# Designing a minibinder for an Eimeria ADF-H domain-containing protein

Target, an ADF-H domain-containing protein from Eimeria: MEAPKGLSENLQAREPRPPGVYTLHADVELLLDQIRQGTCKDSIIQLLVDPETCQISAKKTLPFDSSSRKERLNWILCSAKEEGPSLFVFRIDLRSNSPEWALLVWAPKSSLSVAERAFYFTALSWLSSSFVDTNLPREFYVTEEAEMPVFKWT

Starting binder: MELSPEVRYVIQAFLNTIRSMRRLYRRRGRRISRRRIRRLMENVPYYADLPPEDTEIVERYVFERI

Folding the sequences together gives this model.
Amino acid sequence: MEAPKGLSENLQAREPRPPGVYTLHADVELLLDQIRQGTCKDSIIQLLVDPETCQISAKKTLPFDSSSRKERLNWILCSAKEEGPSLFVFRIDLRSNSPEWALLVWAPKSSLSVAERAFYFTALSWLSSSFVDTNLPREFYVTEEAEMPVFKWT
Amino acid sequence: MELSPEVRYVIQAFLNTIRSMRRLYRRRGRRISRRRIRRLMENVPYYADLPPEDTEIVERYVFERI
């Protein structure tokens, strides 16, 4: 689904824009549908949020494989450092018939103001509501590398 | 009482986000729980570094308007 022009976004366009009127690019809607149906072939999906339009789009993905949890979590860390503020949708299990998904927002306090972090934090919470018919995913709100959920890459 | 720009921004963010979440829930024939809304609000003040009195103000304003 395309991101229609937000009503409040256009009327009060100033810095920063009011958060919370998020939309999903069609590629994200497809991926989330696949997750709900149990047919998603990716293990990690990196999403970006456009601060001008509040549209959430897919940046890149890592296909599912039997690689270690450490390798997948290193992918998240490297991608977060490379791209800047991002959301991640990822599997936290490797063997379940009923995969468990988690959500993570990278909103570095070294480069983002309070308002900017709030923008990305509410985007993650809004995205989490897309799992309304399943167990709610675990949410990780990360503002610095030390807060990443896997602090031991062993 | 007069609200700081940061507090006004966070209040508007919550109201916009909750309104948007209600639309998603309605498409599936569901209502969003008060517990889910509270969880959303608890996460933002913590990571936004708001003082406790400001988080209390945000919660009050949001719940009065939803």

All structures and outcomes here are model predictions, and none has been checked by experiment.

## R36A and D49S

Do R36A and D49S strengthen the starting binder's hold on the target? No, predicted binding gets weaker.

Binder R36, in helix 2, hydrogen-bonds to target S128 and the S125 backbone and forms a salt bridge with E139. Binder D49, in a loop, pairs with target R117. The mutant cannot be placed reliably on the target, perhaps because alanine and serine remove both charges. The starting design remains the baseline, the best design so far.

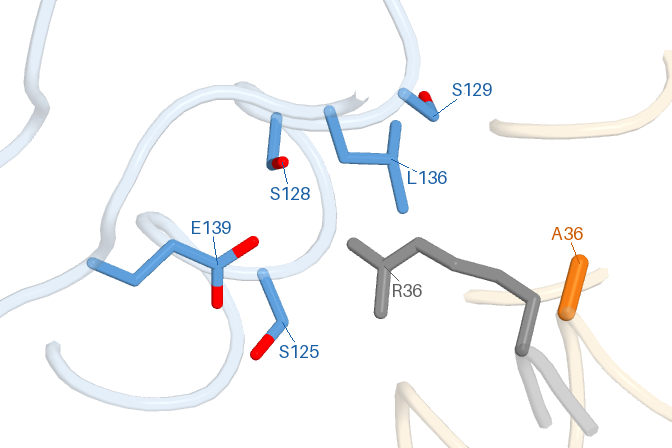
R36A near target S125, S128 and E139, with the old side chain gray, the new one orange and target residues blue. The close-ups each come from a single predicted structure, whose polar contacts are dashed; the text counts only contacts that most of the models share.

## L40Y

Does L40Y give a stronger binder, a weaker binder or no change? Essentially no change is predicted, so the baseline stays.

Binder L40, in helix 2, rests against target S125, and the larger tyrosine also reaches T122. Binder P45 picks up target R117 and A118, while binder Y9 loses target A115. There seems to be room for a ring here, but no net reward.

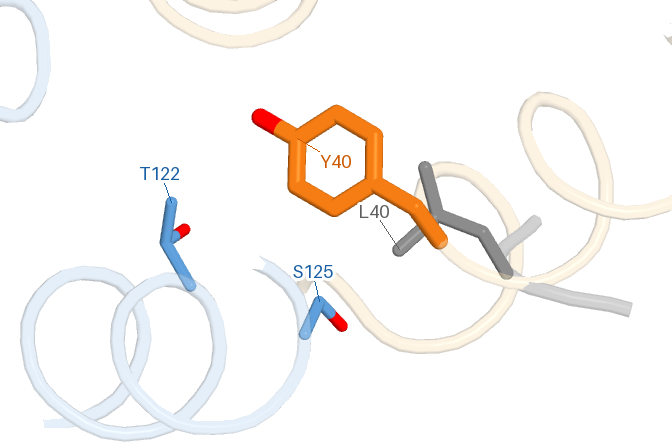
L40Y beside target T122 and S125.

## S20A and R30T

Do S20A and R30T reduce affinity for the target? Yes, predicted affinity falls sharply, and both are discarded.

Binder S20, in helix 1, hydrogen-bonds to target W126. The binder's loop residue R30 bonds to the target's V132 backbone and pairs with D133. Alanine lacks the hydroxyl, and threonine lacks arginine's reach and charge. Either loss could explain why the model finds no convincing complex.

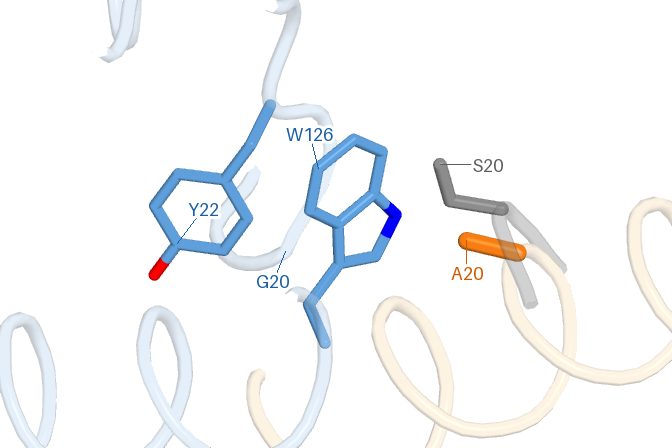
S20A with target G20, Y22 and W126.

## Y25I and R28I

Do Y25I and R28I tighten the binder's grip? No, modelled binding gets much weaker, leaving the baseline in place.

In binder helix 1, Y25 lies against target S129 and V132, while R28 touches target V132 and forms a salt bridge with D133. R28I removes a positive charge near the target's own R36, but also that salt bridge. The mutant's position is uncertain; the shorter isoleucines may fail to span the gap.

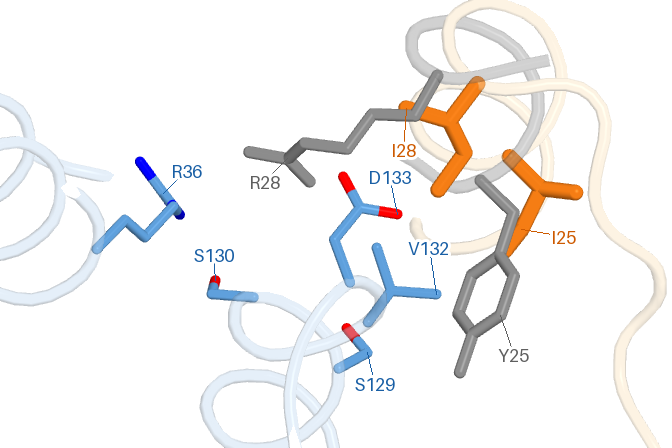
Y25I and R28I, laid onto the baseline's pose, near target R36, S129, V132 and D133.

## N16T and L40Q

Where do N16T and L40Q belong: stronger binder, weaker binder or no change? They make a weaker binder in the prediction and are dropped.

Binder N16, in helix 1, hydrogen-bonds to the backbone of target P19 and touches G20 and V21 in the same loop. Threonine may be too short for that bond. Glutamine, meanwhile, makes the binder's contact with target S125 polar. With no dependable pose and both mutations present, the cause stays open.

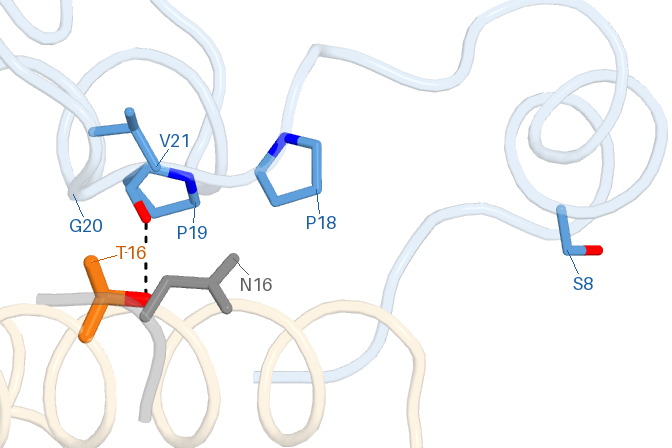
N16T beside target P18, P19, G20 and V21.

## Q12H and R36G

Do Q12H and R36G lower affinity? Yes, computed affinity drops a long way, and the baseline holds.

Binder Q12, in helix 1, only grazes target P18 and P19. Glycine at binder position 36 gives up the bonds to target S125, S128 and E139 and may loosen helix 2. That makes R36G the likelier reason the mutant has no clear placement, though histidine's effect cannot be separated.

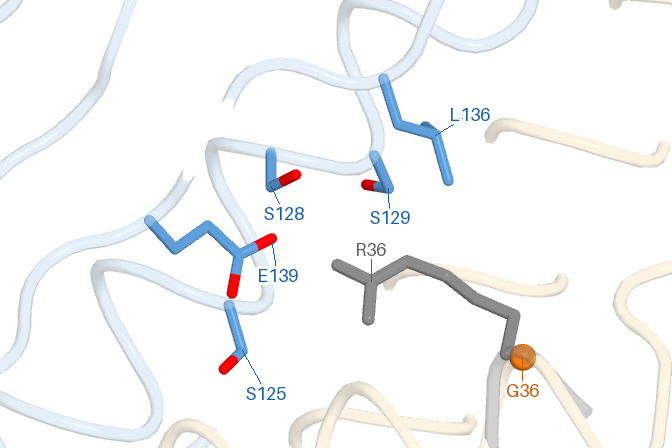
R36G, laid onto the baseline's pose, near target S125, S128 and E139.

## V44L

Does V44L strengthen the binder's hold? Yes, it strengthens predicted binding and becomes the baseline.

Binder V44, in helix 2, just brushes target F121. Leucine extends farther and settles against both F121 and Y141, so better nonpolar contact with these rings probably explains the gain. In helix 1, binder M21 moves from target S129 to S125, and binder L24 picks up S129.

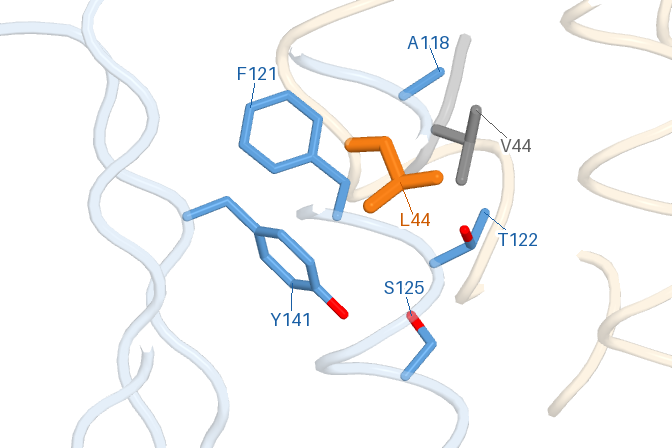
V44L with target A118, F121, T122 and Y141.

## S20V

Is the S20V mutant a stronger binder, a weaker binder or unchanged? It is predicted to be much weaker and is set aside.

Valine replaces the binder hydroxyl that bonds to target W126 with a branched, nonpolar group, and the model loses confidence in the complex. This mutation acts alone and agrees with the earlier mutant containing S20A, suggesting that the small polar side chain matters.

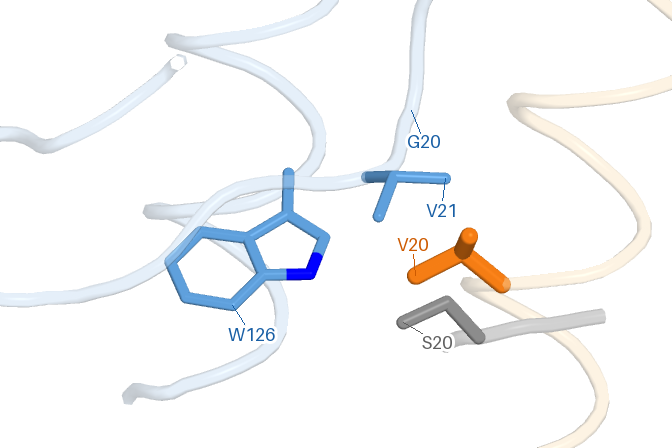
S20V near target G20, V21 and W126.

## Q12E and L24N

Do Q12E and L24N reduce affinity? No, predicted affinity increases, and both join the baseline.

In binder helix 1, Q12 has no lasting target contact, whereas E12 leans on target P19. Binder L24 lies against target W126 and S129; asparagine instead hydrogen-bonds to S129, a plausible match for that hydroxyl. Binder M21 regains target S129, while binder L40 loses S125. Either mutation, or both, could drive the gain.

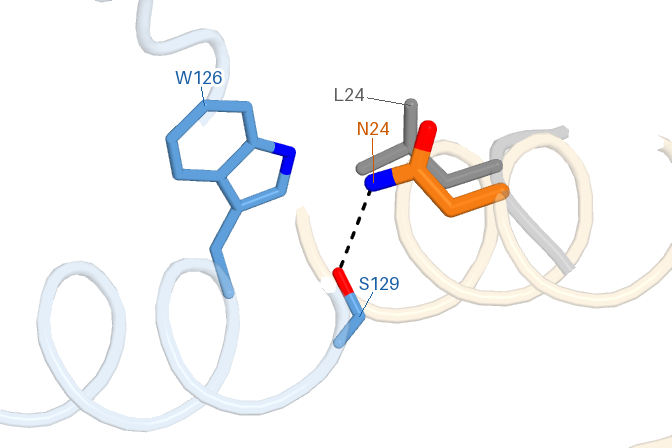
L24N beside target W126 and S129.

## R36K and D49V

Do R36K and D49V improve the hold on the target? No, modelled binding gets far weaker, and neither is kept.

In this baseline, binder R36 only skims target L136, and lysine actually gains a salt bridge to target E139. Binder D49 now pairs with target K109, and valine trades that for contact with V114. Binder E6 and L50 both lose target V114, and binder T17 loses W126. These losses, with the missing negative charge, may outweigh the new bridge.

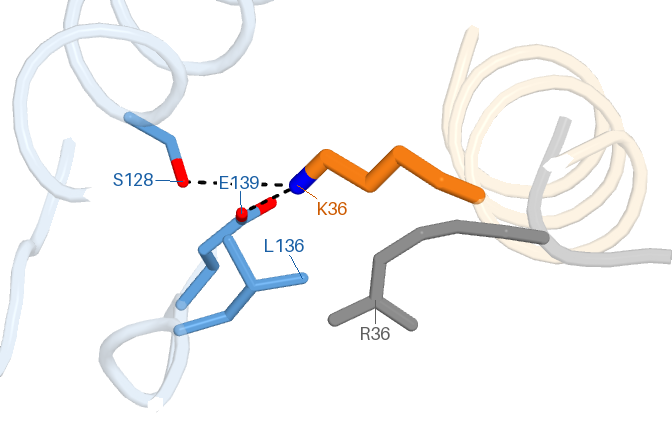
R36K with target S128, L136 and E139.

## D49E

Which bin fits D49E: stronger binder, weaker binder or no change? Stronger binder, by prediction, making this the new baseline.

Glutamate keeps the binder loop's negative charge, yet loses the bridge to target K109 and finds no regular partner. Elsewhere, binder T17 gains a hydrogen bond to the target's G20 backbone, and binder V10 and L40 meet target A118 and S125, respectively. Binder L44 leaves target F121 and Y141. The contacts offer no clear explanation.

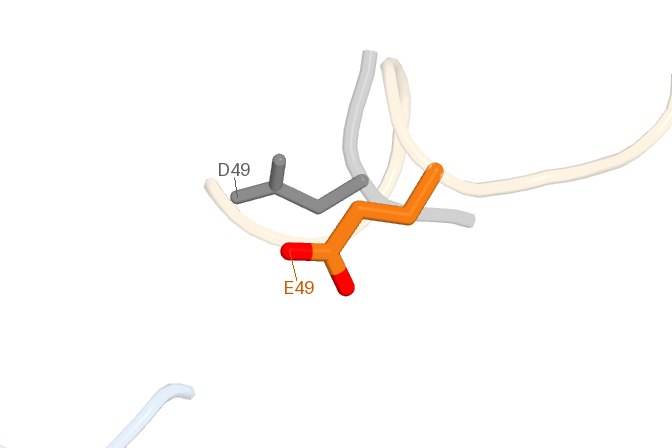
D49E, with the old binder laid onto the new pose and no target residue close enough to draw.

## I18G

Does I18G reduce affinity? Yes, computed affinity decreases steeply, so isoleucine stays.

Neither residue at this position in binder helix 1 keeps contact with the target, so the interface does not explain the drop. Glycine favors flexibility and removes a nonpolar side chain, which may undermine the binder's own fold.

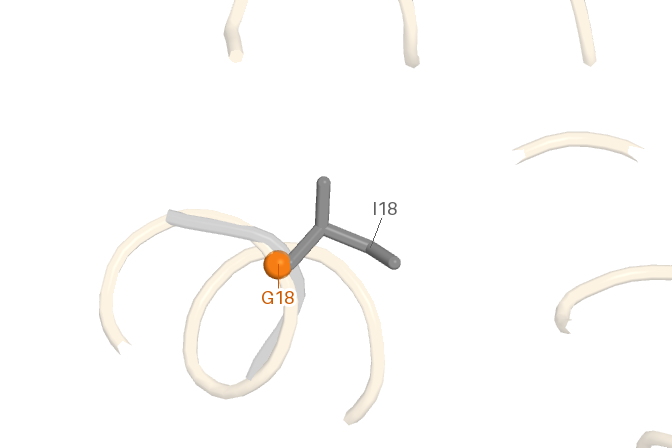
I18G, with no target residue near enough to be shown.

## V10L, N43L and E59K

Do V10L, N43L and E59K strengthen binding? Yes, the model predicts a firmer hold, and all three enter the baseline.

In binder helix 1, V10L shifts its contact from target A118 to A115. In helix 2, N43L keeps touching target Y141, now with a nonpolar side chain that may suit the ring better. Position 59, in helix 3, stays off the interface. Binder E6 loses its backbone bonds to target V114 and A115. No single mutation can be credited.

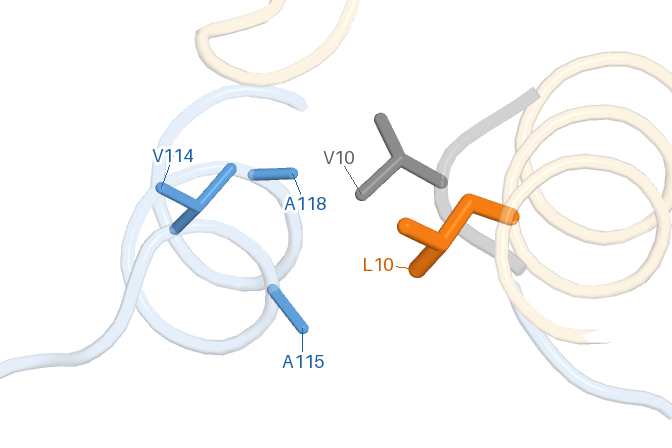
V10L near target V114, A115 and A118.

## L44V

Does L44V yield a stronger binder, a weaker binder or no change? A weaker binder is predicted, and the baseline keeps leucine.

Binder L44 now lightly touches target A118 and T122, and the shorter valine loses even that. Binder L10, L40 and P45 also lose target contacts, although E12, F14 and N16 gain some. In this setting, leucine's reach seems to help seat helix 2.

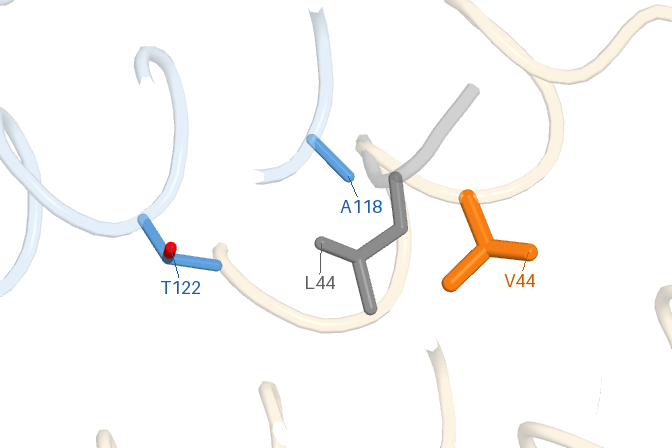
L44V beside target A118 and T122.

## A13W and L40T

Do A13W and L40T cost affinity? Yes, predicted affinity falls heavily, and the pair is rejected.

Binder A13, in helix 1, touches target P19. Tryptophan adds target F119 and T122, hydrogen-bonding to the latter, while binder T40 keeps only faint contact with target S125. The binder shifts, and its L10, T17 and P45 lose target A115, W126 and A118, respectively. The large ring may displace it, though L40T could also contribute.

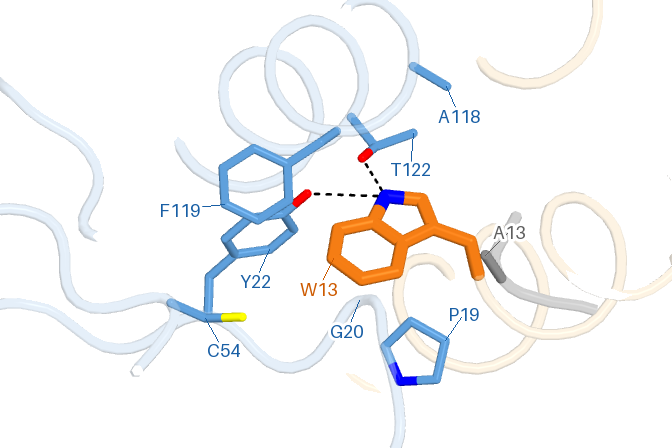
A13W among target P19, A118, F119 and T122.

## A13M and F14I

Do A13M and F14I strengthen the grip? No, modelled binding gets weaker, and the baseline is unchanged.

Binder M13 reaches beyond target P19 to A118 and F119. Next door, I14 only grazes target T122, as F14 does. The pose moves again, and binder T17, L40 and P45 lose contacts while Y9, E12 and N16 gain them. Methionine's long chain may fit poorly, but removing the F14 ring could matter too.

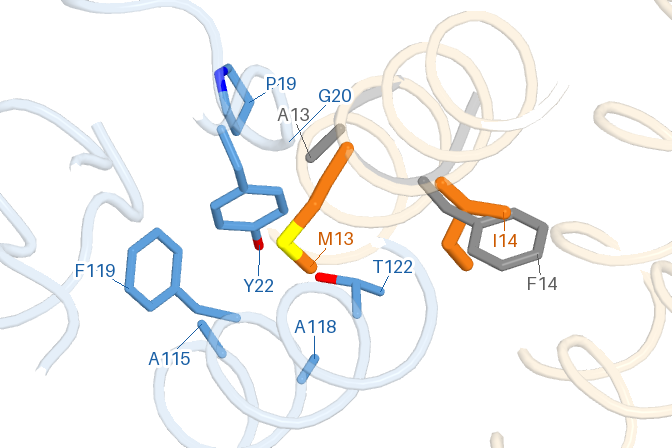
A13M and F14I with target P19, A118, F119 and T122.

## A13L and L44V

Do A13L and L44V make a stronger binder, a weaker binder or no change? A stronger binder is predicted, and both are carried forward.

Binder L13 nestles among target P19, A118, F119 and T122. Binder V44 now lies against target A118, F121 and T122, improving on leucine's light touch, although binder T17 loses target G20 and W126. Because L44V alone fares worse from the same baseline, the gain points to A13L. Leucine seems to fill this largely nonpolar pocket without displacing the binder.

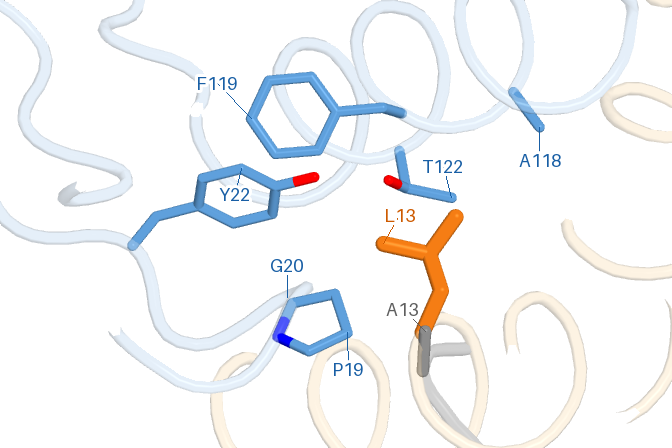
A13L among target P19, A118, F119 and T122.

## What this target wants from a binder

That last mutant is the best design overall, with a confidently modelled interface and far better predicted binding than the start. It carries V10L, Q12E, A13L, L24N, N43L, D49E and E59K, with position 44 back to valine.

Final binder: MELSPEVRYLIELFLNTIRSMRRNYRRRGRRISRRRIRRLMELVPYYAELPPEDTEIVKRYVFERI

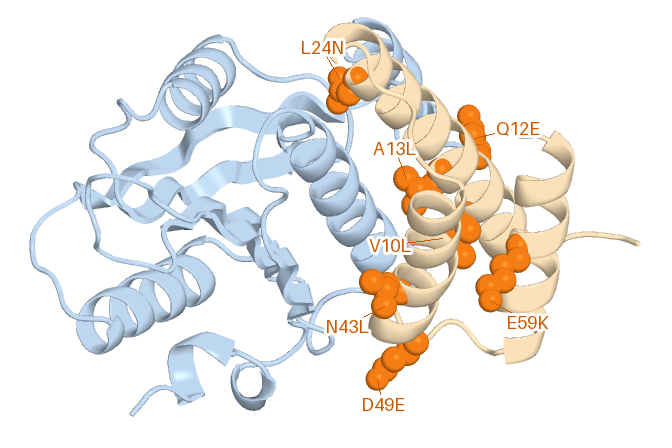
The final complex, with the target pale blue, the binder pale orange and side chains that differ from the start as orange spheres.

The predictions favor nonpolar side chains along the target helix that includes A115, A118, F121 and T122. Binder L13 fills the pocket beside target P19 and F119, Y9 and L10 cover target A115, and Y47 meets target F121 and Y141. Binder position 44 takes leucine or valine, depending on the rest of the sequence.

Around these, the predictions favor polar partners: binder N16 for the target's P19 backbone, and binder N24 for target S129, alongside M21. Binder Y25, R28 and R30 cover the target's V132 region. Charges are complementary in the final model, with binder R36 pairing with target E139 and binder E49 with target K109 and R117.

The clearest things to avoid are glycine at binder position 18 and valine in place of S20, although neither I18 nor S20 holds a steady target contact in the final model. Evidence from paired mutations also cautions against tryptophan or methionine at 13, replacing N16, Y25, R28, R30 or R36, and removing the negative charge at 49.